Designing a minibinder for 7-methyl-GTP pyrophosphatase

The target is 7-methyl-GTP pyrophosphatase from Alcanivorax borkumensis.

Target sequence: MTDQTPTLLLASSSPFRRQLLDKLKLDFIHQSPDIDESRHEDESPTALVMRLAREKALALADQHPNTLIIGSDQVAVIGNQVLGKPGDRDTAIRQLSAASGKRVSFLTGLCLLNTATGRSQVVCDPFHVQFRTLKPAQIERYVDIEQPLNCAGSFKSEGLGIVLFKALEGRDPNTLVGLPLIILTEFLAAEGVQLPL

Starting binder sequence: MSYTLEEFKEAIREAGRDLSEKEIEEFAELMLKGQLYVAAAEAMGQNMPAIVSLFLVAYEEGKSIEQVLKIFLGFQERKEVKEKIKEIEQ

Structure prediction before any mutation:
């Protein structure tokens, strides 16, 4: 056995997060964690995403010795109000109308758990979207074209959503999509996985 | 290791937080006051963005940083650290 590199596991059912992790050119497995994702009373959005990222990784830890487990969770907020996935057209239109001319913050929790040592690293990585002032017809056309009904905040920045923005601000545009790759690179280095391979 | 107030301010700005300069000052002062906990988190393998996140939870929820480190990292504070923190707070 000349290679002692631990297995890498993405604790997520999200195809978006799998596609993002693929950018690192690492072999990994994925498995959906089964946890209660409800927000605790008086829990800040920062604590929420950090806790859920950690709990998703922990949920799979006993099944996966000698494994680096990636957990992640994301919310979109305006001020301290969490925005969910819209689920339908009317809700998507309402969310984008509420975001018009405002700053929407995406808070993404990331946890890297080493099951061999029990060590974990946990962070909240924010990414901010400044919206243009949008006319109702622009919002309706966007929703009908892109159908962003499974996206928190009702848009996809890597697609047509870019036309709705005045500016983007943050460390990592992949954080906005759902997985903070710049910070994950640092977390992996601290566990002895140096990228690129 | 000890950090200056300005080093904490820079770490807070680099963490990508959308905070006013007043909030950055208040937050950096909390991190400076809790510098022994910053060192403990570093010893537990956390980088500076992660440490800022842990202190932000404490700030936003009105919890002590010790409580937050226990929740997220399983931190158990040693008696010597408790005594030094009390001396600093007086």
């Amino acid at each position: 056995m000349t290679d002692q590199t631990p297995t890498l596991l993405l604790a997520s059912s999200s195809p978006f997060r799998r596609q993002l992790l693929d950018k690192l050119k690492l072999d990994f497995i994925h498995q959906s964690p089964d946890i209660d994702e409800s927000r605790h009373e008086d829990e800040s959005p920062t604590a929420l995403v950090m806790r859920l990222a950690r709990e998703k990784a922990l949920a799979l830890a006993d099944q996966h010795p000698n494994t680096l487990i990636i957990g992640s969770d994301q919310v979109a907020v305006i001020g301290n109000q969490v925005l969910g996935k819209p689920g339908d057209r009317d809700t998507a239109i309402r969310q984008l109308s509420a975001a018009s001319g405002k700053r929407v913050s995406f808070l993404t929790g990331l946890c890297l758990l080493n099951t061999a040592t029990g060590r974990s690293q946990v962070v909240c990585d924010p990414f901010h979207v400044q919206f243009r002032t949008l006319k109702p017809a622009q919002i309706e056309r966007y929703v009908d074209i892109e159908q962003p009904l499974n996206c928190a905040g009702s848009f996809k920045s890597e697609g047509l959503g870019i036309v709705l923005f005045k500016a983007l601000e943050g460390r990592d545009p992949n954080t906005l999509v759902g997985l903070p790759l710049i910070i994950l690179t640092e977390f992996l280095a601290a566990e002895g996985v140096q990228l690129p391979l | 290791m000890s950090y200056t107030l300005e080093e904490f301010k820079e770490a807070i700005r680099e963490a990508g937080r959308d905070l006013s300069e007043k909030e950055i000052e208040e937050f950096a002062e909390l991190m400076l006051k809790g510098q022994l906990y910053v060192a403990a988190a570093e010893a537990m393998g956390q980088n500076m963005p992660a440490i800022v996140s842990l202190f932000l939870v404490a700030y936003e929820e009105g919890k002590s940083i010790e409580q937050v480190l226990k929740i997220f990292l399983g931190f158990q504070e040693r008696k010597e650290v408790k005594e030094k923190i009390k001396e600093i707070e007086q």

Every structure and outcome here is a computed picture of the interface, and none has been measured at the bench.

Q: The starting binder is our template, the design we mutate and compare against. Give me a call on tyrosine in place of its Gly45: keep, cut, or indifferent?

A: Cut; predicted binding worsens sharply. This loop glycine only grazes the target's Arg119 and Gln121, and with tyrosine the binder cannot be placed reliably. Perhaps the loop lacks room, or needs a backbone shape that glycine adopts most easily.

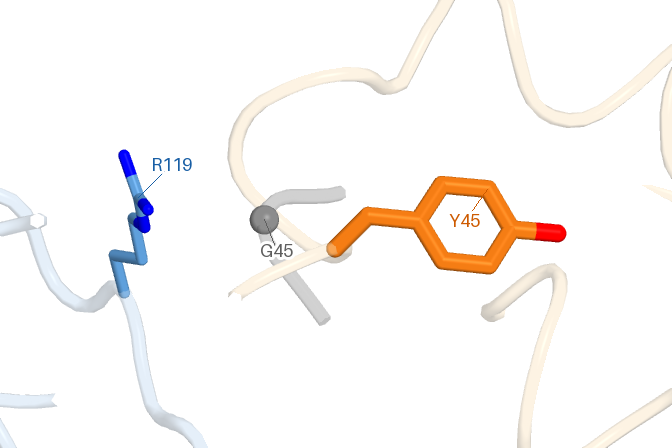
Tyrosine (orange) in place of Gly45 (gray), overlaid on the template's pose, with the target's Arg119 in blue. Only one of the repeated predictions is pictured each time, with dashes for its possible hydrogen bonds; a bond that most other predictions lack is treated as absent in the text.

Q: How would methionine in place of Phe72 change the interaction with the target?

A: It would weaken it greatly, by prediction. From helix 4, Phe72 rests against the target's Met50, Arg51 and Val122, with a backbone hydrogen bond to target Arg54. The variant finds no convincing placement, so a flexible chain may be a poor substitute for that broad ring.

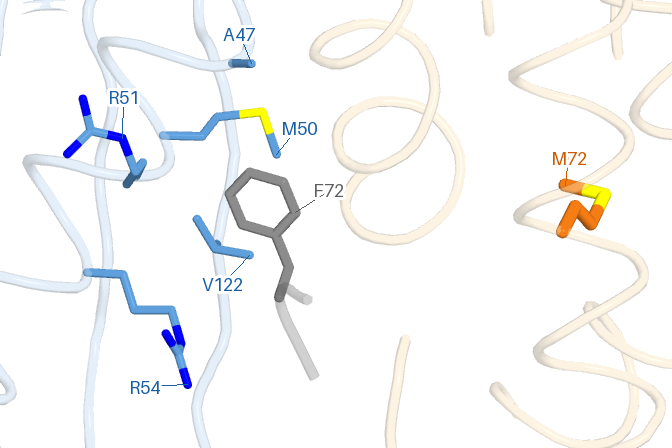
Methionine in place of Phe72, overlaid on the template's pose, with target Met50, Arg51, Arg54 and Val122.

Q: What are tyrosine in place of Glu61 and methionine in place of Ile71 likely to do to binding?

A: Likely diminish it. Glu61, in helix 3, touches target Ser44 and hydrogen-bonds to its backbone; tyrosine instead lies against target Asp42, Glu43 and Ala47. In helix 4, position 71 goes from brushing target Arg54 to making a backbone hydrogen bond with it, while the binder's Pro49 loses contact with target Arg171. Neither mutation can be blamed alone.

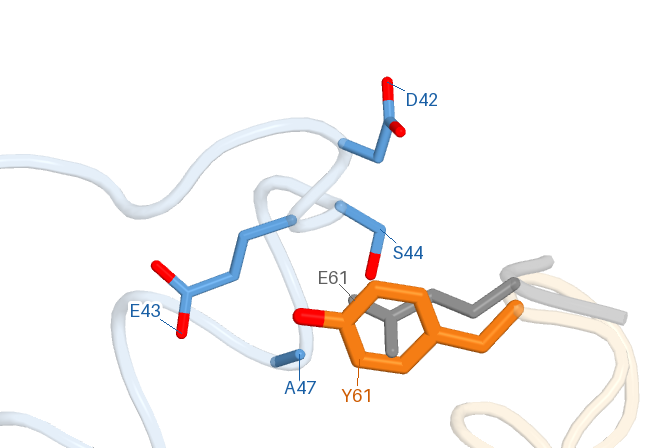
Tyrosine in place of Glu61, with target Asp42, Glu43, Ser44 and Ala47.

Q: For binding to the target, is threonine in place of Leu56 an upgrade or a downgrade?

A: A predicted upgrade. Leucine in helix 3 hardly meets target Thr46, whereas threonine settles against it, suggesting that the shorter side chain fits better in this setting. This variant becomes the template.

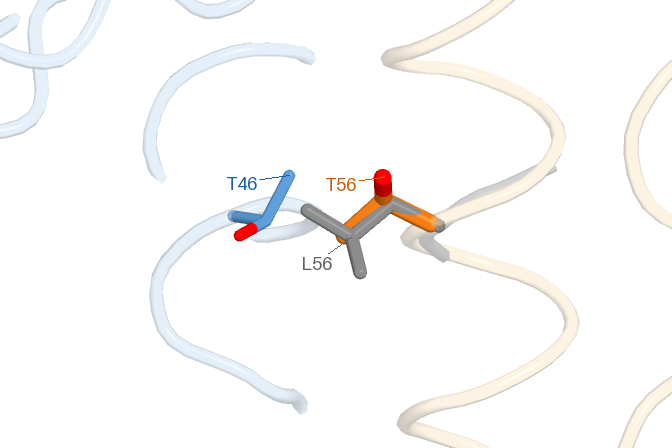
Threonine in place of Leu56, with target Thr46.

Q: Your call on aspartate in place of Glu14 together with arginine in place of Ala50: keep, cut, or indifferent?

A: Cut; modelled binding is far worse. Glu14, in helix 1, has a backbone hydrogen bond to target Arg171, and Ala50, in helix 3, skims target Val122 and Val123. The double mutant yields no dependable complex, and this round cannot separate the two effects.

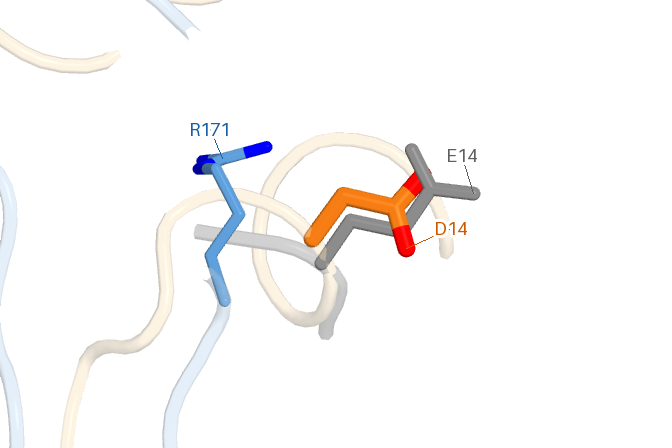
Aspartate in place of Glu14, overlaid on the template's pose, with target Arg171.

Q: How would methionine in place of Ala50 change the interaction?

A: It is predicted to weaken it. Methionine trades alanine's light touch on the target's valines for contact with target Gln121, and the binder's Gln46 loses its hydrogen bond to the backbone of target Val122. The added bulk may displace the neighbouring binder loop.

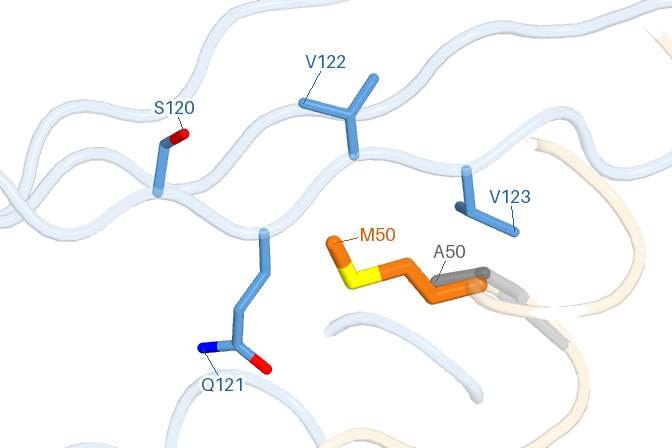
Methionine in place of Ala50, with target Ser120 through Val123.

Q: What's serine in place of Gly45 likely to do to binding?

A: Likely diminish it greatly. Glycine sits lightly beside target Arg119 and Gln121, while serine leaves the binder's position uncertain. Since a small side chain fares as badly as tyrosine, the loop probably needs glycine itself.

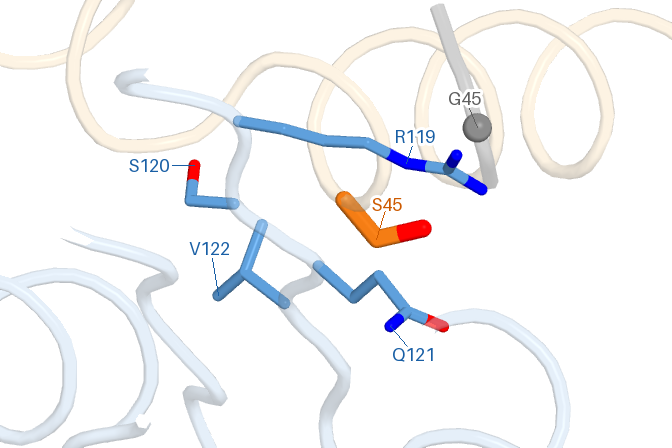
Serine in place of Gly45, overlaid on the template's pose, with target Arg119 through Val122.

Q: Is leucine in place of Met44, with phenylalanine in place of Leu54, an upgrade or a downgrade?

A: A downgrade in computed binding. Position 44, in helix 2, stays at the fringe near target Arg119. In helix 3, phenylalanine retains leucine's contact with target Met50 and reaches target Val122, but the binder's Gln46 and Phe72 both lose their hold on that valine. The ring may crowd them, though neither mutation is tested alone.

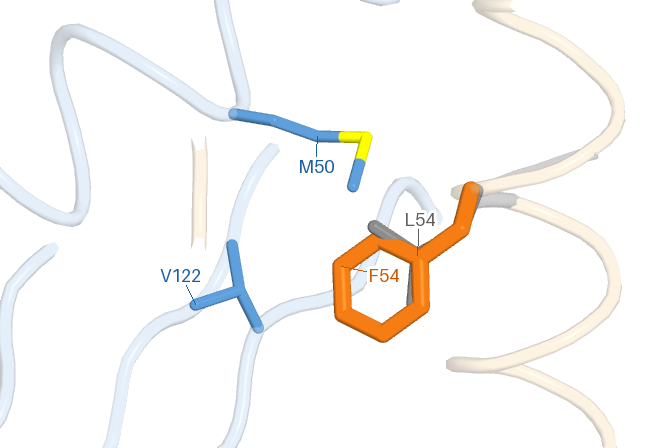
Phenylalanine in place of Leu54, with target Met50 and Val122.

Q: Give me a call on arginine in place of Ala50, by itself: keep, cut, or indifferent?

A: Cut; predicted binding worsens. Arginine reaches target Gln121 and hydrogen-bonds to the backbone of target Ser120. However, the binder's Gln46 loses its bonds to target Ser120 and Val122, and its Glu14 lets go of target Arg171. As with methionine, a long side chain seems to cost more than it adds.

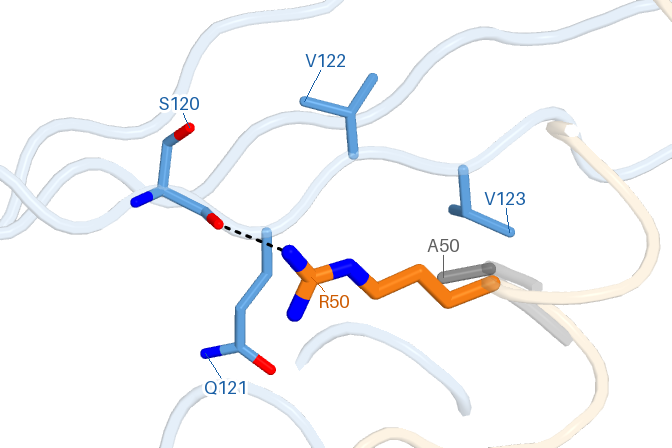
Arginine in place of Ala50, with target Ser120 through Val123.

Q: How would isoleucine in place of Ala15 change the interaction?

A: We would expect it to weaken. Alanine in helix 1 just brushes target Pro126 and Arg171. Isoleucine presses against the proline, but the backbone hydrogen bond from binder Glu14 to Arg171 disappears, possibly because the branched side chain nudges the helix.

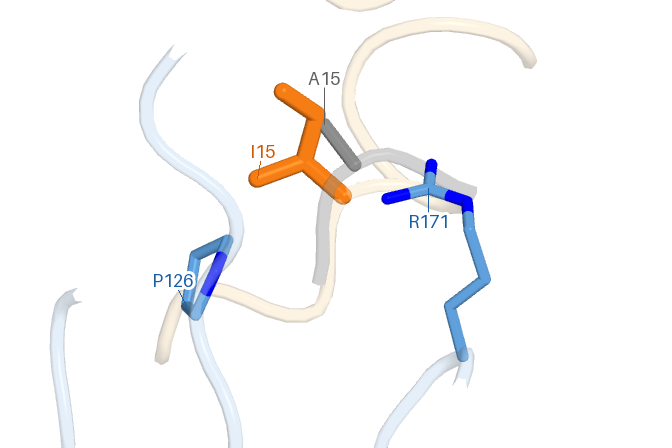
Isoleucine in place of Ala15, with target Pro126 and Arg171.

Q: What's glutamate in place of Phe72 likely to do to binding?

A: Likely diminish it. Glutamate keeps the backbone hydrogen bond to target Arg54 and adds a salt bridge, but gives up the ring's packing against target Met50, Arg51 and Val122. Elsewhere contacts come and go, with binder Leu54 also leaving Met50. Taken with the methionine result, this suggests the ring is worth more here than a charge pair.

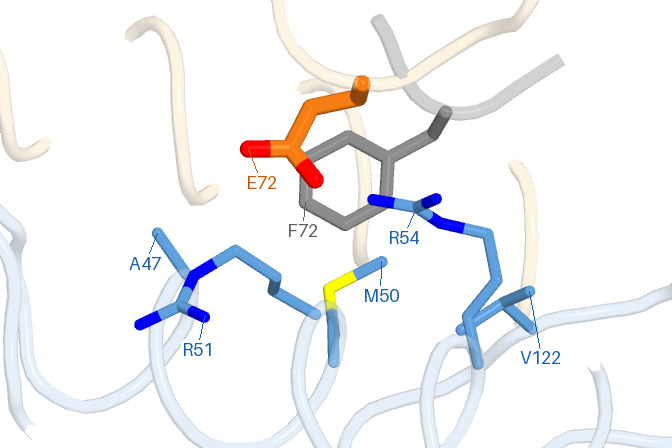
Glutamate in place of Phe72, with target Met50, Arg51, Arg54 and Val122.

Q: Is phenylalanine in place of Arg17, with leucine in place of Phe27, an upgrade or a downgrade?

A: An upgrade in predicted binding. The loop arginine hydrogen-bonds to target Thr46, whereas phenylalanine lies across target Thr46, Cys124 and Pro126, a largely nonpolar patch that should suit a ring. Binder Thr56 loses its packing against Thr46. Position 27, in helix 2, has no lasting contact either way, but may still contribute. Both mutations enter the template.

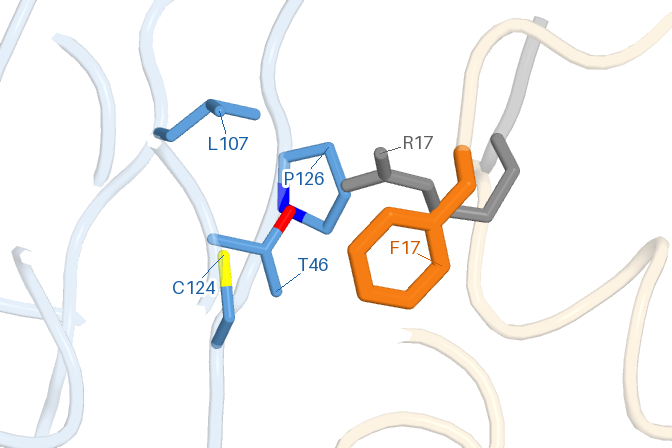
Phenylalanine in place of Arg17, with target Thr46, Leu107, Cys124 and Pro126.

Q: Your call on leucine back in place of Thr56: keep, cut, or indifferent?

A: Indifferent; modelled binding is about flat. Either residue now only grazes target Thr46, although with leucine the binder's Phe17 slips off it. Threonine's earlier advantage apparently depends on its surroundings. The template retains Thr56.

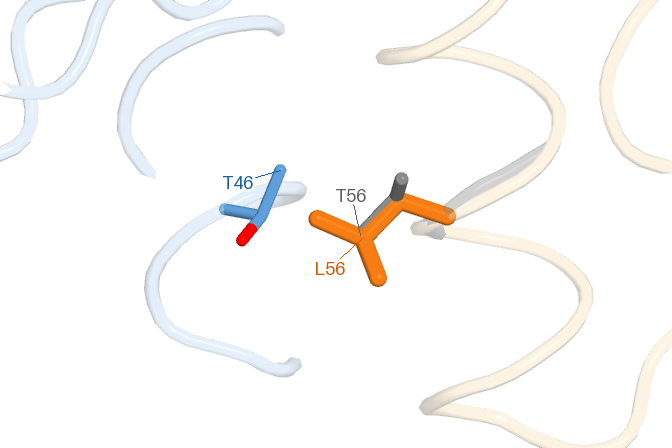
Leucine in place of Thr56, with target Thr46.

Q: How would leucine in place of Ala41 change the interaction?

A: It is predicted to strengthen it. Neither residue at this helix 2 position holds a contact with the target, so direct packing cannot explain the gain. Elsewhere, binder Gln46 meets target Gln121 while losing its bond to target Val122, and binder Asn47 meets target Phe187. Leucine may reposition that loop from within the binder. It joins the template.

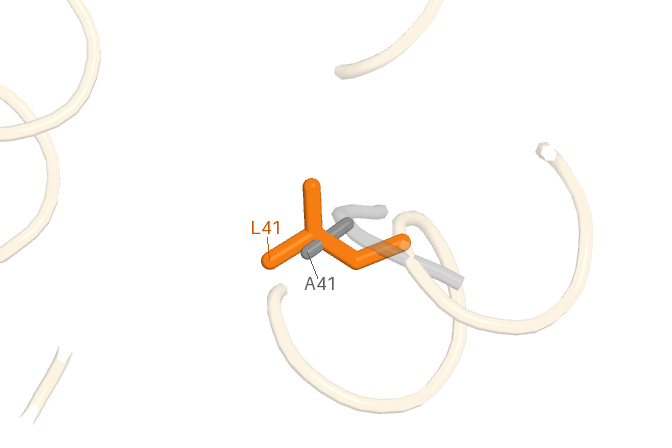
Leucine in place of Ala41, with no target residue near enough to draw.

Q: What's glutamate in place of Met44 likely to do to binding?

A: Likely nothing much. A glancing contact with target Arg119 becomes a backbone hydrogen bond, but no salt bridge appears despite the opposite charges. Met44 stays.

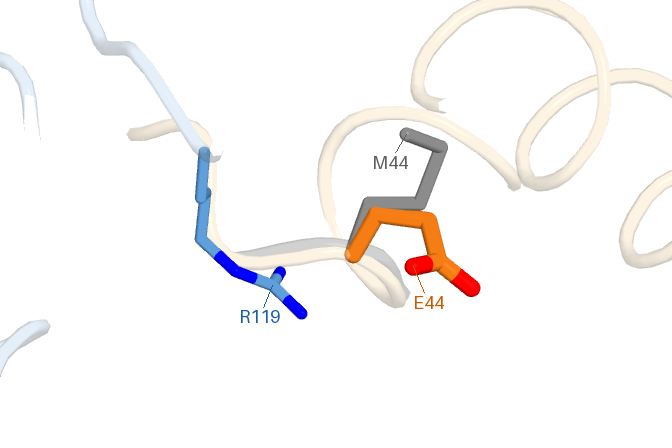
Glutamate in place of Met44, with target Arg119.

Q: Is glutamine in place of Glu61 an upgrade or a downgrade?

A: Neither; the prediction is a sideways move. Glutamine loses the hydrogen bond to the side chain of target Ser44, yet still touches that residue and bonds to its backbone. The negative charge therefore seems dispensable. The template keeps Glu61.

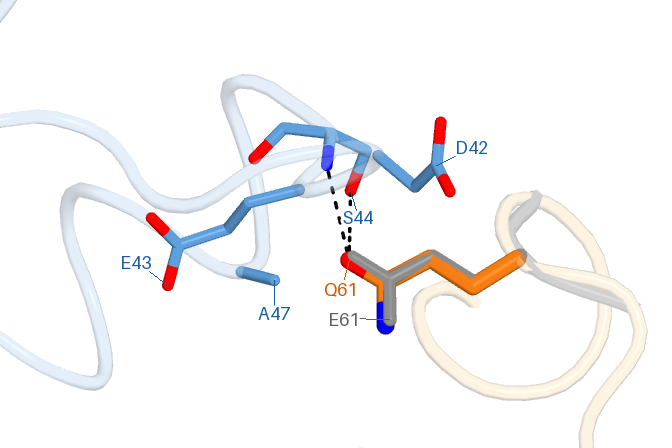
Glutamine in place of Glu61, with target Asp42, Glu43, Ser44 and Ala47.

The best design overall carries phenylalanine in place of Arg17, leucine in place of both Phe27 and Ala41, and threonine in place of Leu56. It is predicted to bind far better than the start, and its interface is modelled with confidence.

Final sequence: MSYTLEEFKEAIREAGFDLSEKEIEELAELMLKGQLYVAALEAMGQNMPAIVSLFTVAYEEGKSIEQVLKIFLGFQERKEVKEKIKEIEQ

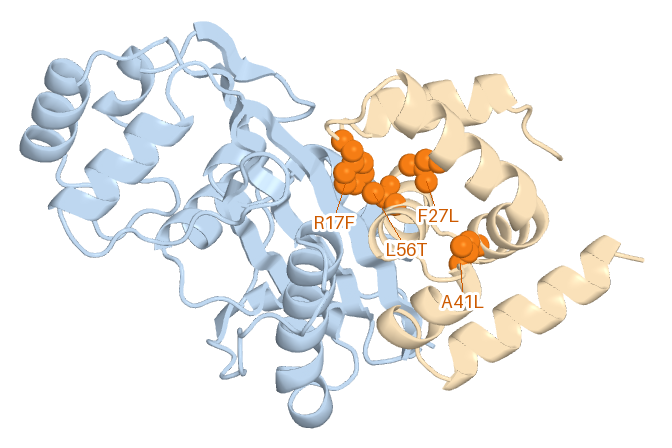
The final complex, with the target pale blue, the binder pale orange and side chains that differ from the start as orange spheres.

For this target, the predictions favor aromatic rings on two patches: binder Phe72 against target Ala47, Met50 and Arg51, and binder Phe17, tested only alongside Leu27, against target Thr46, Cys124 and Pro126. Helix 3 adds packing through Ser53, Leu54 and Val57, while its Glu60 and Glu61 hydrogen-bond to target Ser44. Glutamine serves about as well at 61.

Along the target's strand from Ser120 to Val123, they favor glycine at binder position 45 and a small residue at 50, apparently leaving binder Gln46 and Asn47 free to bond to target Ser120 and Glu186 respectively. Leucine is preferred to alanine at 41, away from direct contact. They disfavor replacing Gly45, removing the ring at 72, and adding bulk at 15 or 50, where new contacts come at the expense of existing hydrogen bonds.